Designing a minibinder against a bacterial glycine cleavage system H protein

Target sequence: MTNGALKISQDHVWVQTNGEGAQVGISDFAAEALGTIIYVELPEVGDEVTRGDSFAAVESGKASVELPAPISGHVLKVNEKLEDSPDLINQDTYGKGWIVVLEMKDATELDELMSKPDYDLFVAGAAEG

Starting minibinder, 65 residues: SRREKIMEIFEVMREKAPEYVEQGNTEEFKEILKKLIKDFPEKRREKFFKFWDRLPKYIEEERRQ

Co-folded model of the target and the binder:
């Protein structure tokens, strides 16, 4: 597979580039912490997204969480399957559990995100704390 | 504000659902929810109903663990 490397923010939001698009979802750590996702609030295609601002929200039986954007760009696609099957986020977190595809404005923003191994160390340290 | 009302309603649903599921009264609360959200846009009301319809299944799954 020639997809870009998986990158994850400190806010538990992952990004994986495929060609010029950036696929975005929440990490396995976040999905496990929330429990079964029962509703996802999706943005609209064409929405402008700025790094750090909320681009979506998830609701579980335990909590509501707004998702901070890991990078800036425009919404190219939303995962409409999450309307009827929001627990795809739990079932196939890095695959079918994607939430949006963004057209990146500034690919250098990816340099501030963690690789999956670094992210795993980051959450392991947070869990001890 | 409208944002605060929205969050309050999700919180109320989470707080009340276990009680109503245990008692078999989930349809009774759904009628109360209809009144609470009557002035919300239709798209927003649909989101609350989708959440409420799914929450009993979540509660049942928690019981099996």
């Amino acid at each position: 597979m020639t997809n870009g490397a998986l990158k994850i923010s400190q806010d538990h939001v992952w990004v994986q580039t495929n060609g010029e698009g950036a696929q975005v979802g929440i990490s396995d750590f976040a999905a496990e912490a929330l429990g079964t996702i029962i509703y996802v609030e999706l943005p609209e295609v064409g929405d402008e997204v700025t790094r750090g601002d909320s681009f979506a929200a998830v609701e579980s039986g335990k909590a509501s969480v707004e998702l901070p954007a890991p990078i800036s760009g425009h919404v190219l696609k939303v995962n409409e399957k999450l309307e009827d099957s929001p627990d795809l986020i739990n079932q196939d977190t890095y695959g079918k559990g994607w939430i949006v595809v963004l057209e990146m404005k500034d690919a250098t923003e990816l340099d501030e995100l963690m690789s999956k191994p670094d992210y795993d160390l980051f959450v392991a340290g947070a869990a001890e704390g | 504000s409208r944002r605060e009302k929205i969050m309050e309603i999700f919180e109320v649903m989470r707080e009340k659902a276990p009680e109503y599921v245990e008692q078999g009264n989930t349809e009774e609360f759904k009628e109360i929810l209809k009144k609470l959200i009557k002035d919300f846009p239709e798209k927003r009301r649909e989101k609350f109903f989708k959440f409420w319809d799914r929450l009993p299944k979540y509660i049942e799954e928690e019981r099996r663990q």

The site on the H protein is acidic, with a small hydrophobic patch. Its strands present Ile38 and Tyr39 alongside Glu41, Glu59 and Glu66. Loops contribute Thr36, Glu44 and the stretch from Ser60 to Ala63, while Glu83, Asp84 and Pro86 lie in helical structure. The binder meets this surface with its first and third helices.

Nothing here has been measured: structures and outcomes alike are computed predictions. Each round is compared with the template, the best design up to that point.

1. Aspartate in place of the binder's Glu61, on helix 3, is predicted to be deleterious. The glutamate only grazes the target's Thr36, yet with the shorter side chain the complex can no longer be modelled with confidence. So marginal a contact hardly explains this, though aspartate's lower helix propensity may contribute. The starting design remains the template.

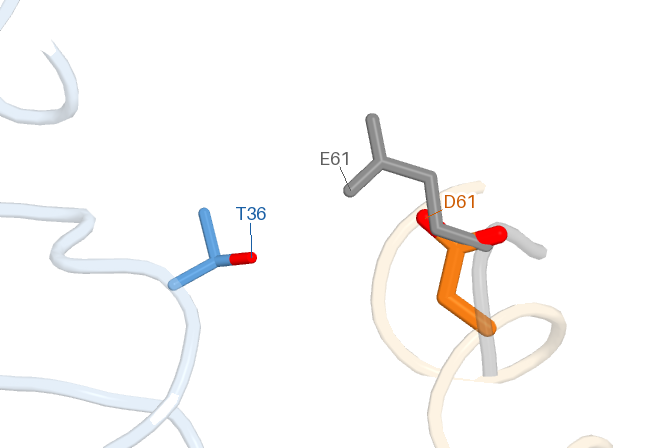
Aspartate in place of Glu61 near the target's Thr36, with the old side chain gray, the new one orange and target residues blue. Only one of the repeated predictions is pictured each time, with dashes for its possible hydrogen bonds; the text goes by what most predictions agree on, which may be fewer bonds.

2. Glutamine in place of Arg45, also on the binder's helix 3, is expected to help. Neither side chain makes a lasting contact with the target, so the effect is presumably indirect. Elsewhere, the binder's Met7 now meets the target's Ser64, Lys50 lies against Tyr39, and Arg54 pairs with Asp84, while Leu55 leaves Ile38. This variant becomes the template.

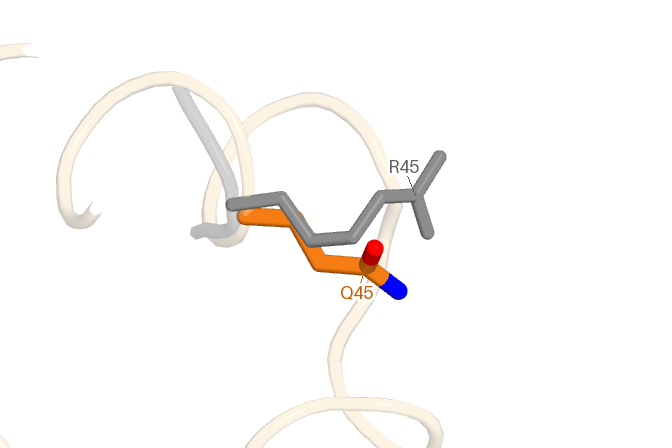
Glutamine in place of Arg45, with no target residue near enough to draw.

3. With leucine in place of the binder's Arg54, the prediction is deleterious. The arginine rests on the target's Ile38, hydrogen-bonds to the backbone of Ile38 and Glu83, and forms a salt bridge with Asp84. Leucine preserves only the packing. This part of helix 3 seems to need a long hydrogen-bond donor, and Arg54 stays.

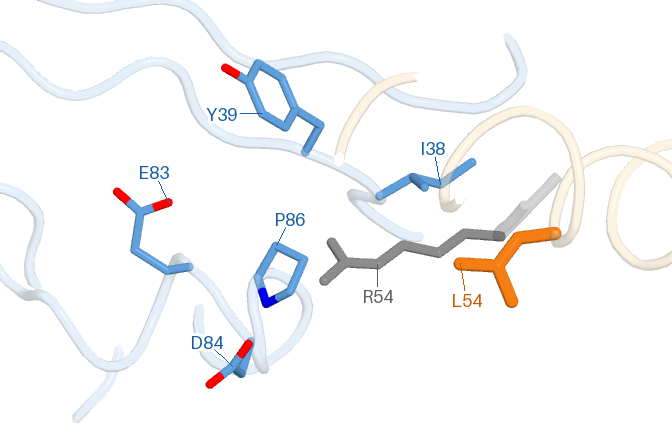
Leucine in place of Arg54, with the target's Ile38, Tyr39, Glu83, Asp84 and Pro86.

4. This round puts tyrosine in place of Arg44 and leucine in place of both Lys47 and Lys50 on the binder's helix 3, and is expected to hurt badly. In the template, Arg44 pairs with the target's Glu41 and the lysines lie against Tyr39; the variant has no reliable placement. Stripping positive charge from a face that meets an acidic surface is a plausible cause, but the changes cannot be judged separately here. None is kept.

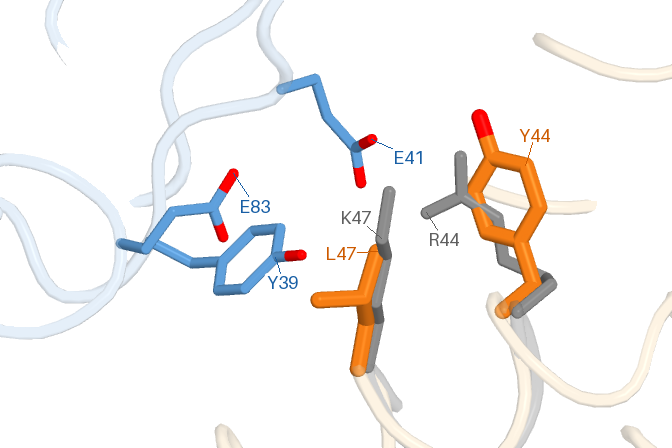
Leucine in place of Lys47 and tyrosine in place of Arg44, laid onto the earlier design's pose, with the target's Tyr39, Glu41 and Glu83.

5. Lysine in place of Phe10, on the binder's helix 1, is predicted to be deleterious. The ring lies against the target's Glu59. Although a lysine might seem a natural partner for that acid, the binder's position becomes uncertain, so this change alone does not produce a dependable pairing. The template stands.

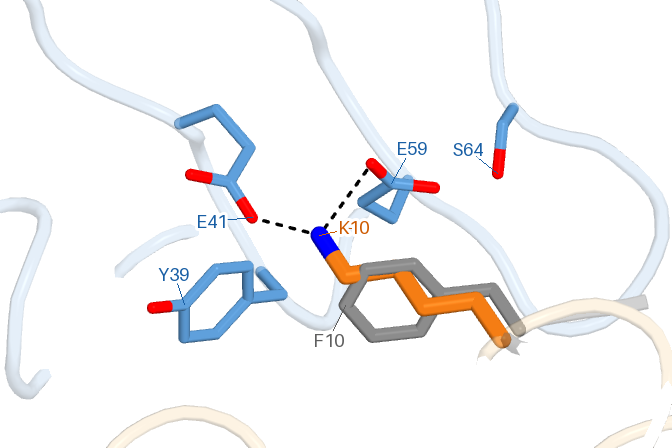
Lysine in place of Phe10, with the target's Tyr39, Glu41, Glu59 and Ser64.

6. Lysine in place of the binder's Phe10 returns, together with valine in place of Pro56 and phenylalanine in place of Ile59, and the combination is predicted to be beneficial. Lys10 now forms salt bridges with the target's Glu41 and Glu59. Val56, like the proline, has no persistent target contact, and Phe59 merely brushes the target's Gly61.

Since lysine alone is expected to hurt, one or both of the helix 3 changes must make the difference. Removing the proline may regularize that helix, though this is not tested separately. All three changes enter the template.

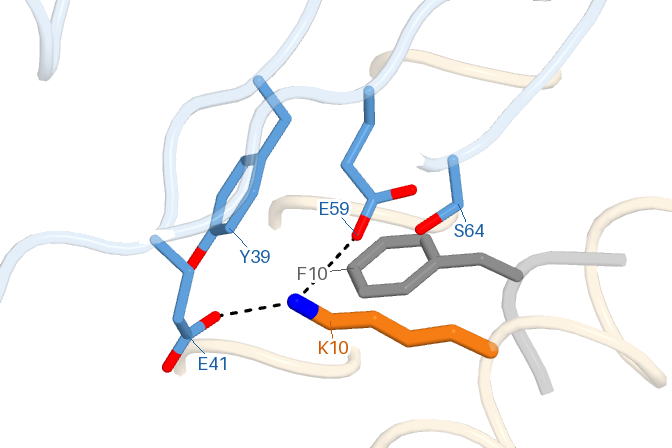
Lysine in place of Phe10 in the combined variant, with the target's Tyr39, Glu41, Glu59 and Ser64.

7. Histidine in place of the binder's Tyr58 comes out neutral in the prediction. Tyrosine spans the target's Ile38 and Gly61, whereas the smaller ring reaches only Ile38. Helix 1 picks up contacts as the binder's Lys50 and Arg54 give some up, and these shifts may cancel. The template keeps tyrosine.

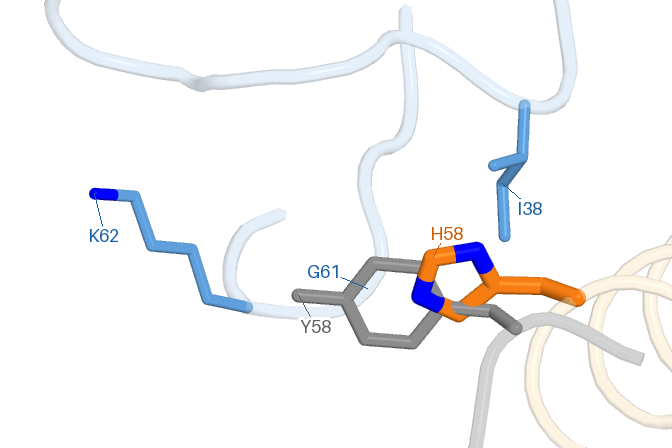
Histidine in place of Tyr58, with the target's Ile38, Gly61 and Lys62.

8. Asparagine in place of Phe51, on the binder's helix 3, is expected to hurt. Phenylalanine packs against the target's Tyr39 and Glu59; asparagine still touches Tyr39 and hydrogen-bonds to Glu59. Meanwhile the binder's Arg14 loses its salt bridge to Glu59 and its bonds to the backbone of Ser60 and Ala63. A small polar group probably covers this spot poorly and may compete for Glu59. The change is dropped.

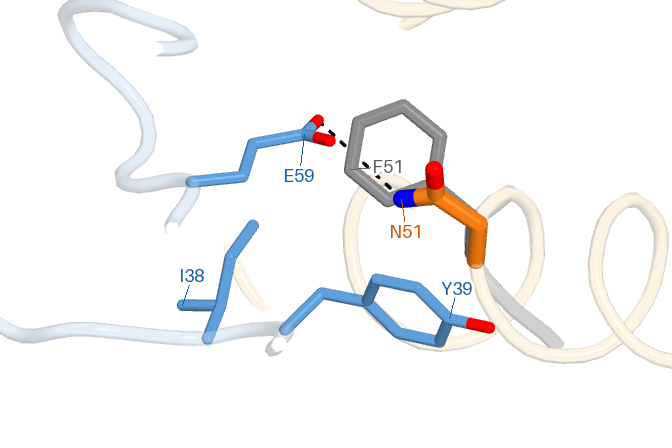
Asparagine in place of Phe51, with the target's Ile38, Tyr39 and Glu59.

9. Leucine in place of the binder's Lys47, now on its own, is predicted to be deleterious. The lysine only skims the target's Tyr39, and leucine makes similarly faint contact with Tyr39 and Glu41. The binder's Lys50 also lets go of the target's Glu83 and Asp84. Positive charge near Glu41 may be useful even without a steady salt bridge, and Lys47 is retained.

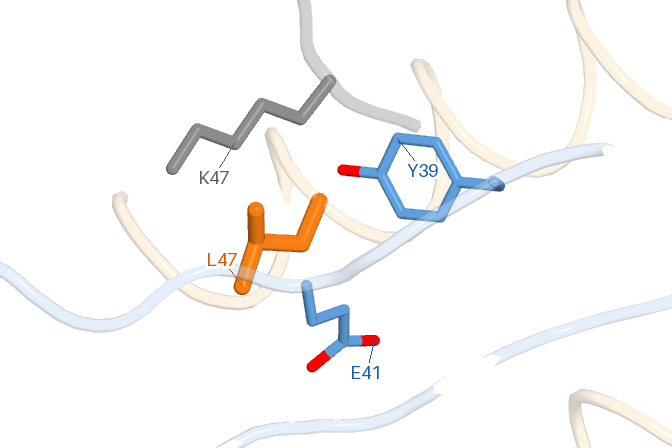
Leucine in place of Lys47, with the target's Tyr39 and Glu41.

10. Lysine in place of both Arg14 and Arg44, with aspartate in place of Lys47, gives a binder predicted to be strongly deleterious for binding. In the template, Arg14 engages the target's Glu59 and the backbone of Ser60 and Ala63, and Arg44 pairs with Glu41. The variant cannot be placed confidently. Lysine lacks arginine's fan of hydrogen-bond donors, and aspartate could repel Glu41; either or both may matter. The template is unchanged.

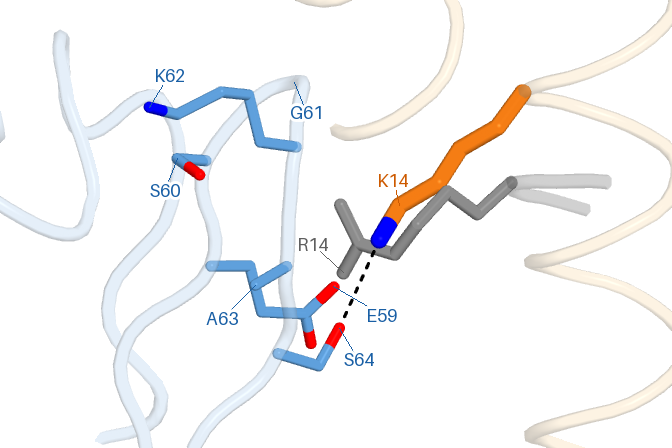
Lysine in place of Arg14, with the target's Glu59 through Ser64.

11. Phenylalanine in place of Leu55, on the binder's helix 3, is expected to hurt. Leucine sits against the target's Ile38, and the ring keeps that contact while extending to Gly61. The extra contact brings no advantage, perhaps because a rigid ring fits awkwardly beside the loop. Leu55 stays.

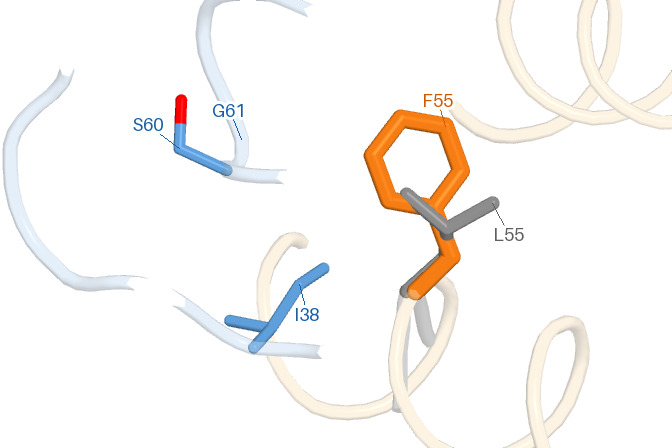
Phenylalanine in place of Leu55, with the target's Ile38, Ser60 and Gly61.

12. For tyrosine in place of the binder's Leu55, the predicted effect is severely deleterious. It too reaches beyond the target's Ile38 to Gly61, and now the binder's Arg54 no longer packs against Ile38. Both aromatic variants suggest limited room, with the hydroxyl perhaps adding bulk and a cost for burying a polar group. Leucine is again retained.

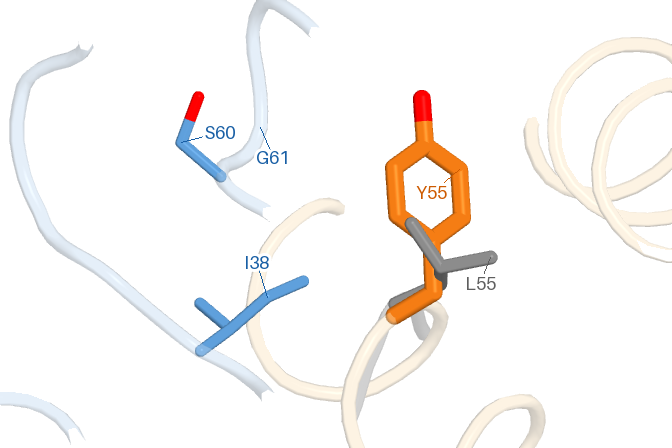
Tyrosine in place of Leu55, with the target's Ile38, Ser60 and Gly61.

13. Leucine in place of the binder's Phe51 is expected to help greatly. It packs against the same target residues, Tyr39 and Glu59, but helix 1 engages more fully: Arg3 meets the target's Glu66, Met7 meets Ser64, and Lys10 lies along Glu59. The binder's Lys50 loses its links to Glu83 and Asp84, and Arg54 its bridge to Asp84.

Taken with the asparagine result, this suggests that the position suits a compact hydrophobe, which may let the helices settle better. The variant is the new template.

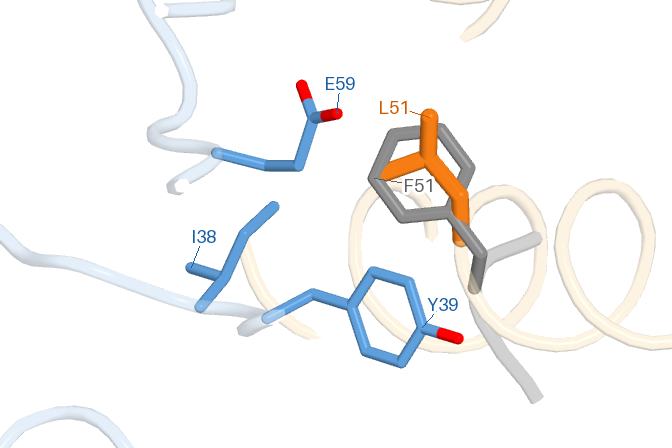
Leucine in place of Phe51, with the target's Ile38, Tyr39 and Glu59.

14. Threonine in place of Arg14, on the binder's helix 1, is predicted to be deleterious. Arginine pairs with the target's Glu59, hydrogen-bonds to the backbone of Ser60, Gly61 and Ala63, and lies along the loop. Threonine touches only Lys62. It is probably too short to replace either the bonds or the packing, and is not adopted.

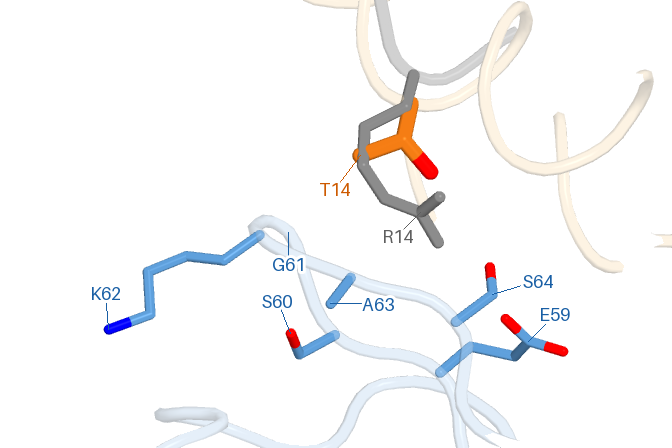
Threonine in place of Arg14, with the target's Glu59 through Ser64.

15. The binder next takes isoleucine in place of Arg14, arginine in place of Phe29 and histidine in place of Tyr58, a set predicted to be neutral. Isoleucine gives up the polar bonds but covers the target from Gly61 to Ser64. Position 29, on helix 2, stays clear of the target, and His58 again holds Ile38 but not Gly61. Broad packing on the loop may stand in for arginine's bonds, although the accompanying changes leave that uncertain. The template stays as it is.

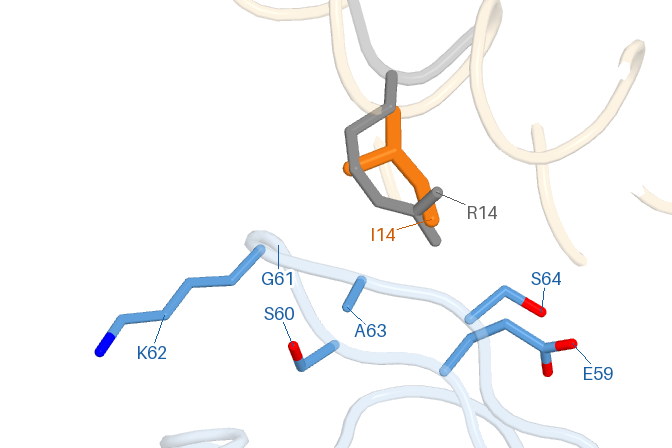
Isoleucine in place of Arg14, with the target's Glu59 through Ser64.

16. Histidine in place of the binder's Arg44 is expected to hurt considerably. The salt bridge to the target's Glu41 disappears with no stable contact replacing it, and the binder's Arg3 stops packing against Glu66. Histidine is shorter and mostly uncharged, so it likely cannot anchor this end of helix 3. Arg44 remains.

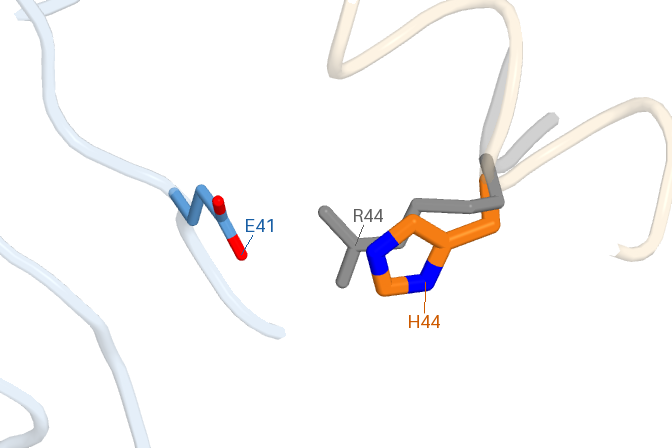
Histidine in place of Arg44, with the target's Glu41.

17. Arginine in place of the binder's Lys43 is predicted to be neutral. Both form a salt bridge with the target's Glu44, and arginine adds some packing against it. Either long, basic side chain appears adequate, and the template keeps lysine.

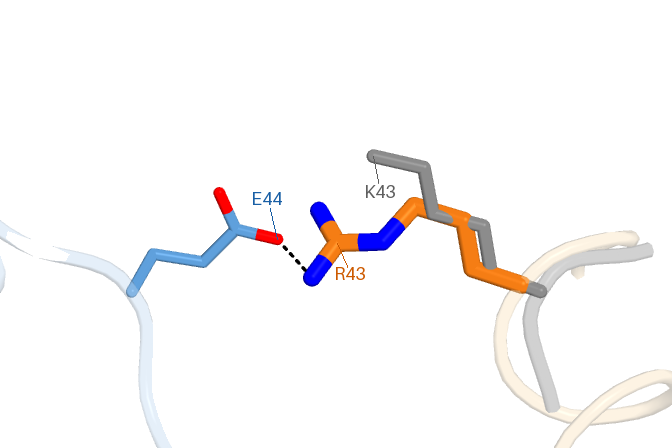
Arginine in place of Lys43, with the target's Glu44.

The best design overall is that of round 13, carrying Lys10, Gln45, Leu51, Val56 and Phe59. It is predicted to be far better than the start, and its interface is modelled with confidence.

Final sequence: SRREKIMEIKEVMREKAPEYVEQGNTEEFKEILKKLIKDFPEKRQEKFFKLWDRLVKYFEEERRQ

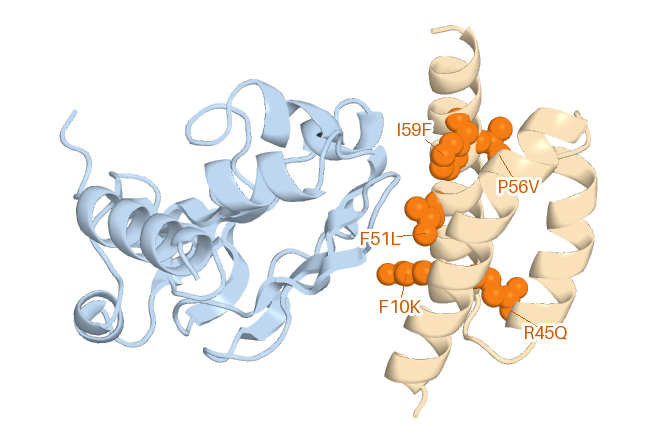
The whole final complex, with the target pale blue, the binder pale orange and side chains that differ from the start as orange spheres.

For this target, the predictions favor basic side chains surrounding a compact hydrophobic center. The binder's Arg44, paired with the target's Glu41, and Arg54, bonded to the backbone of Ile38 and Glu83, are both worth keeping. Binder position 14 should engage the target's Ser60 to Ala63 loop, with arginine or possibly a well-packed hydrophobe. Lysine suits position 47, and either lysine or arginine serves at 43. Lys10 can bridge the target's Glu41 and Glu59, but is favored only alongside the changes at 56 and 59.

At the center, the predictions favor leucine at binder position 51, against the target's Tyr39 and Glu59, and at 55, against Ile38, with tyrosine or histidine at 58. They argue against aromatic rings at 55, asparagine at 51, threonine at 14, aspartate at 61, and removing the positive charge at 44, 47 or 54.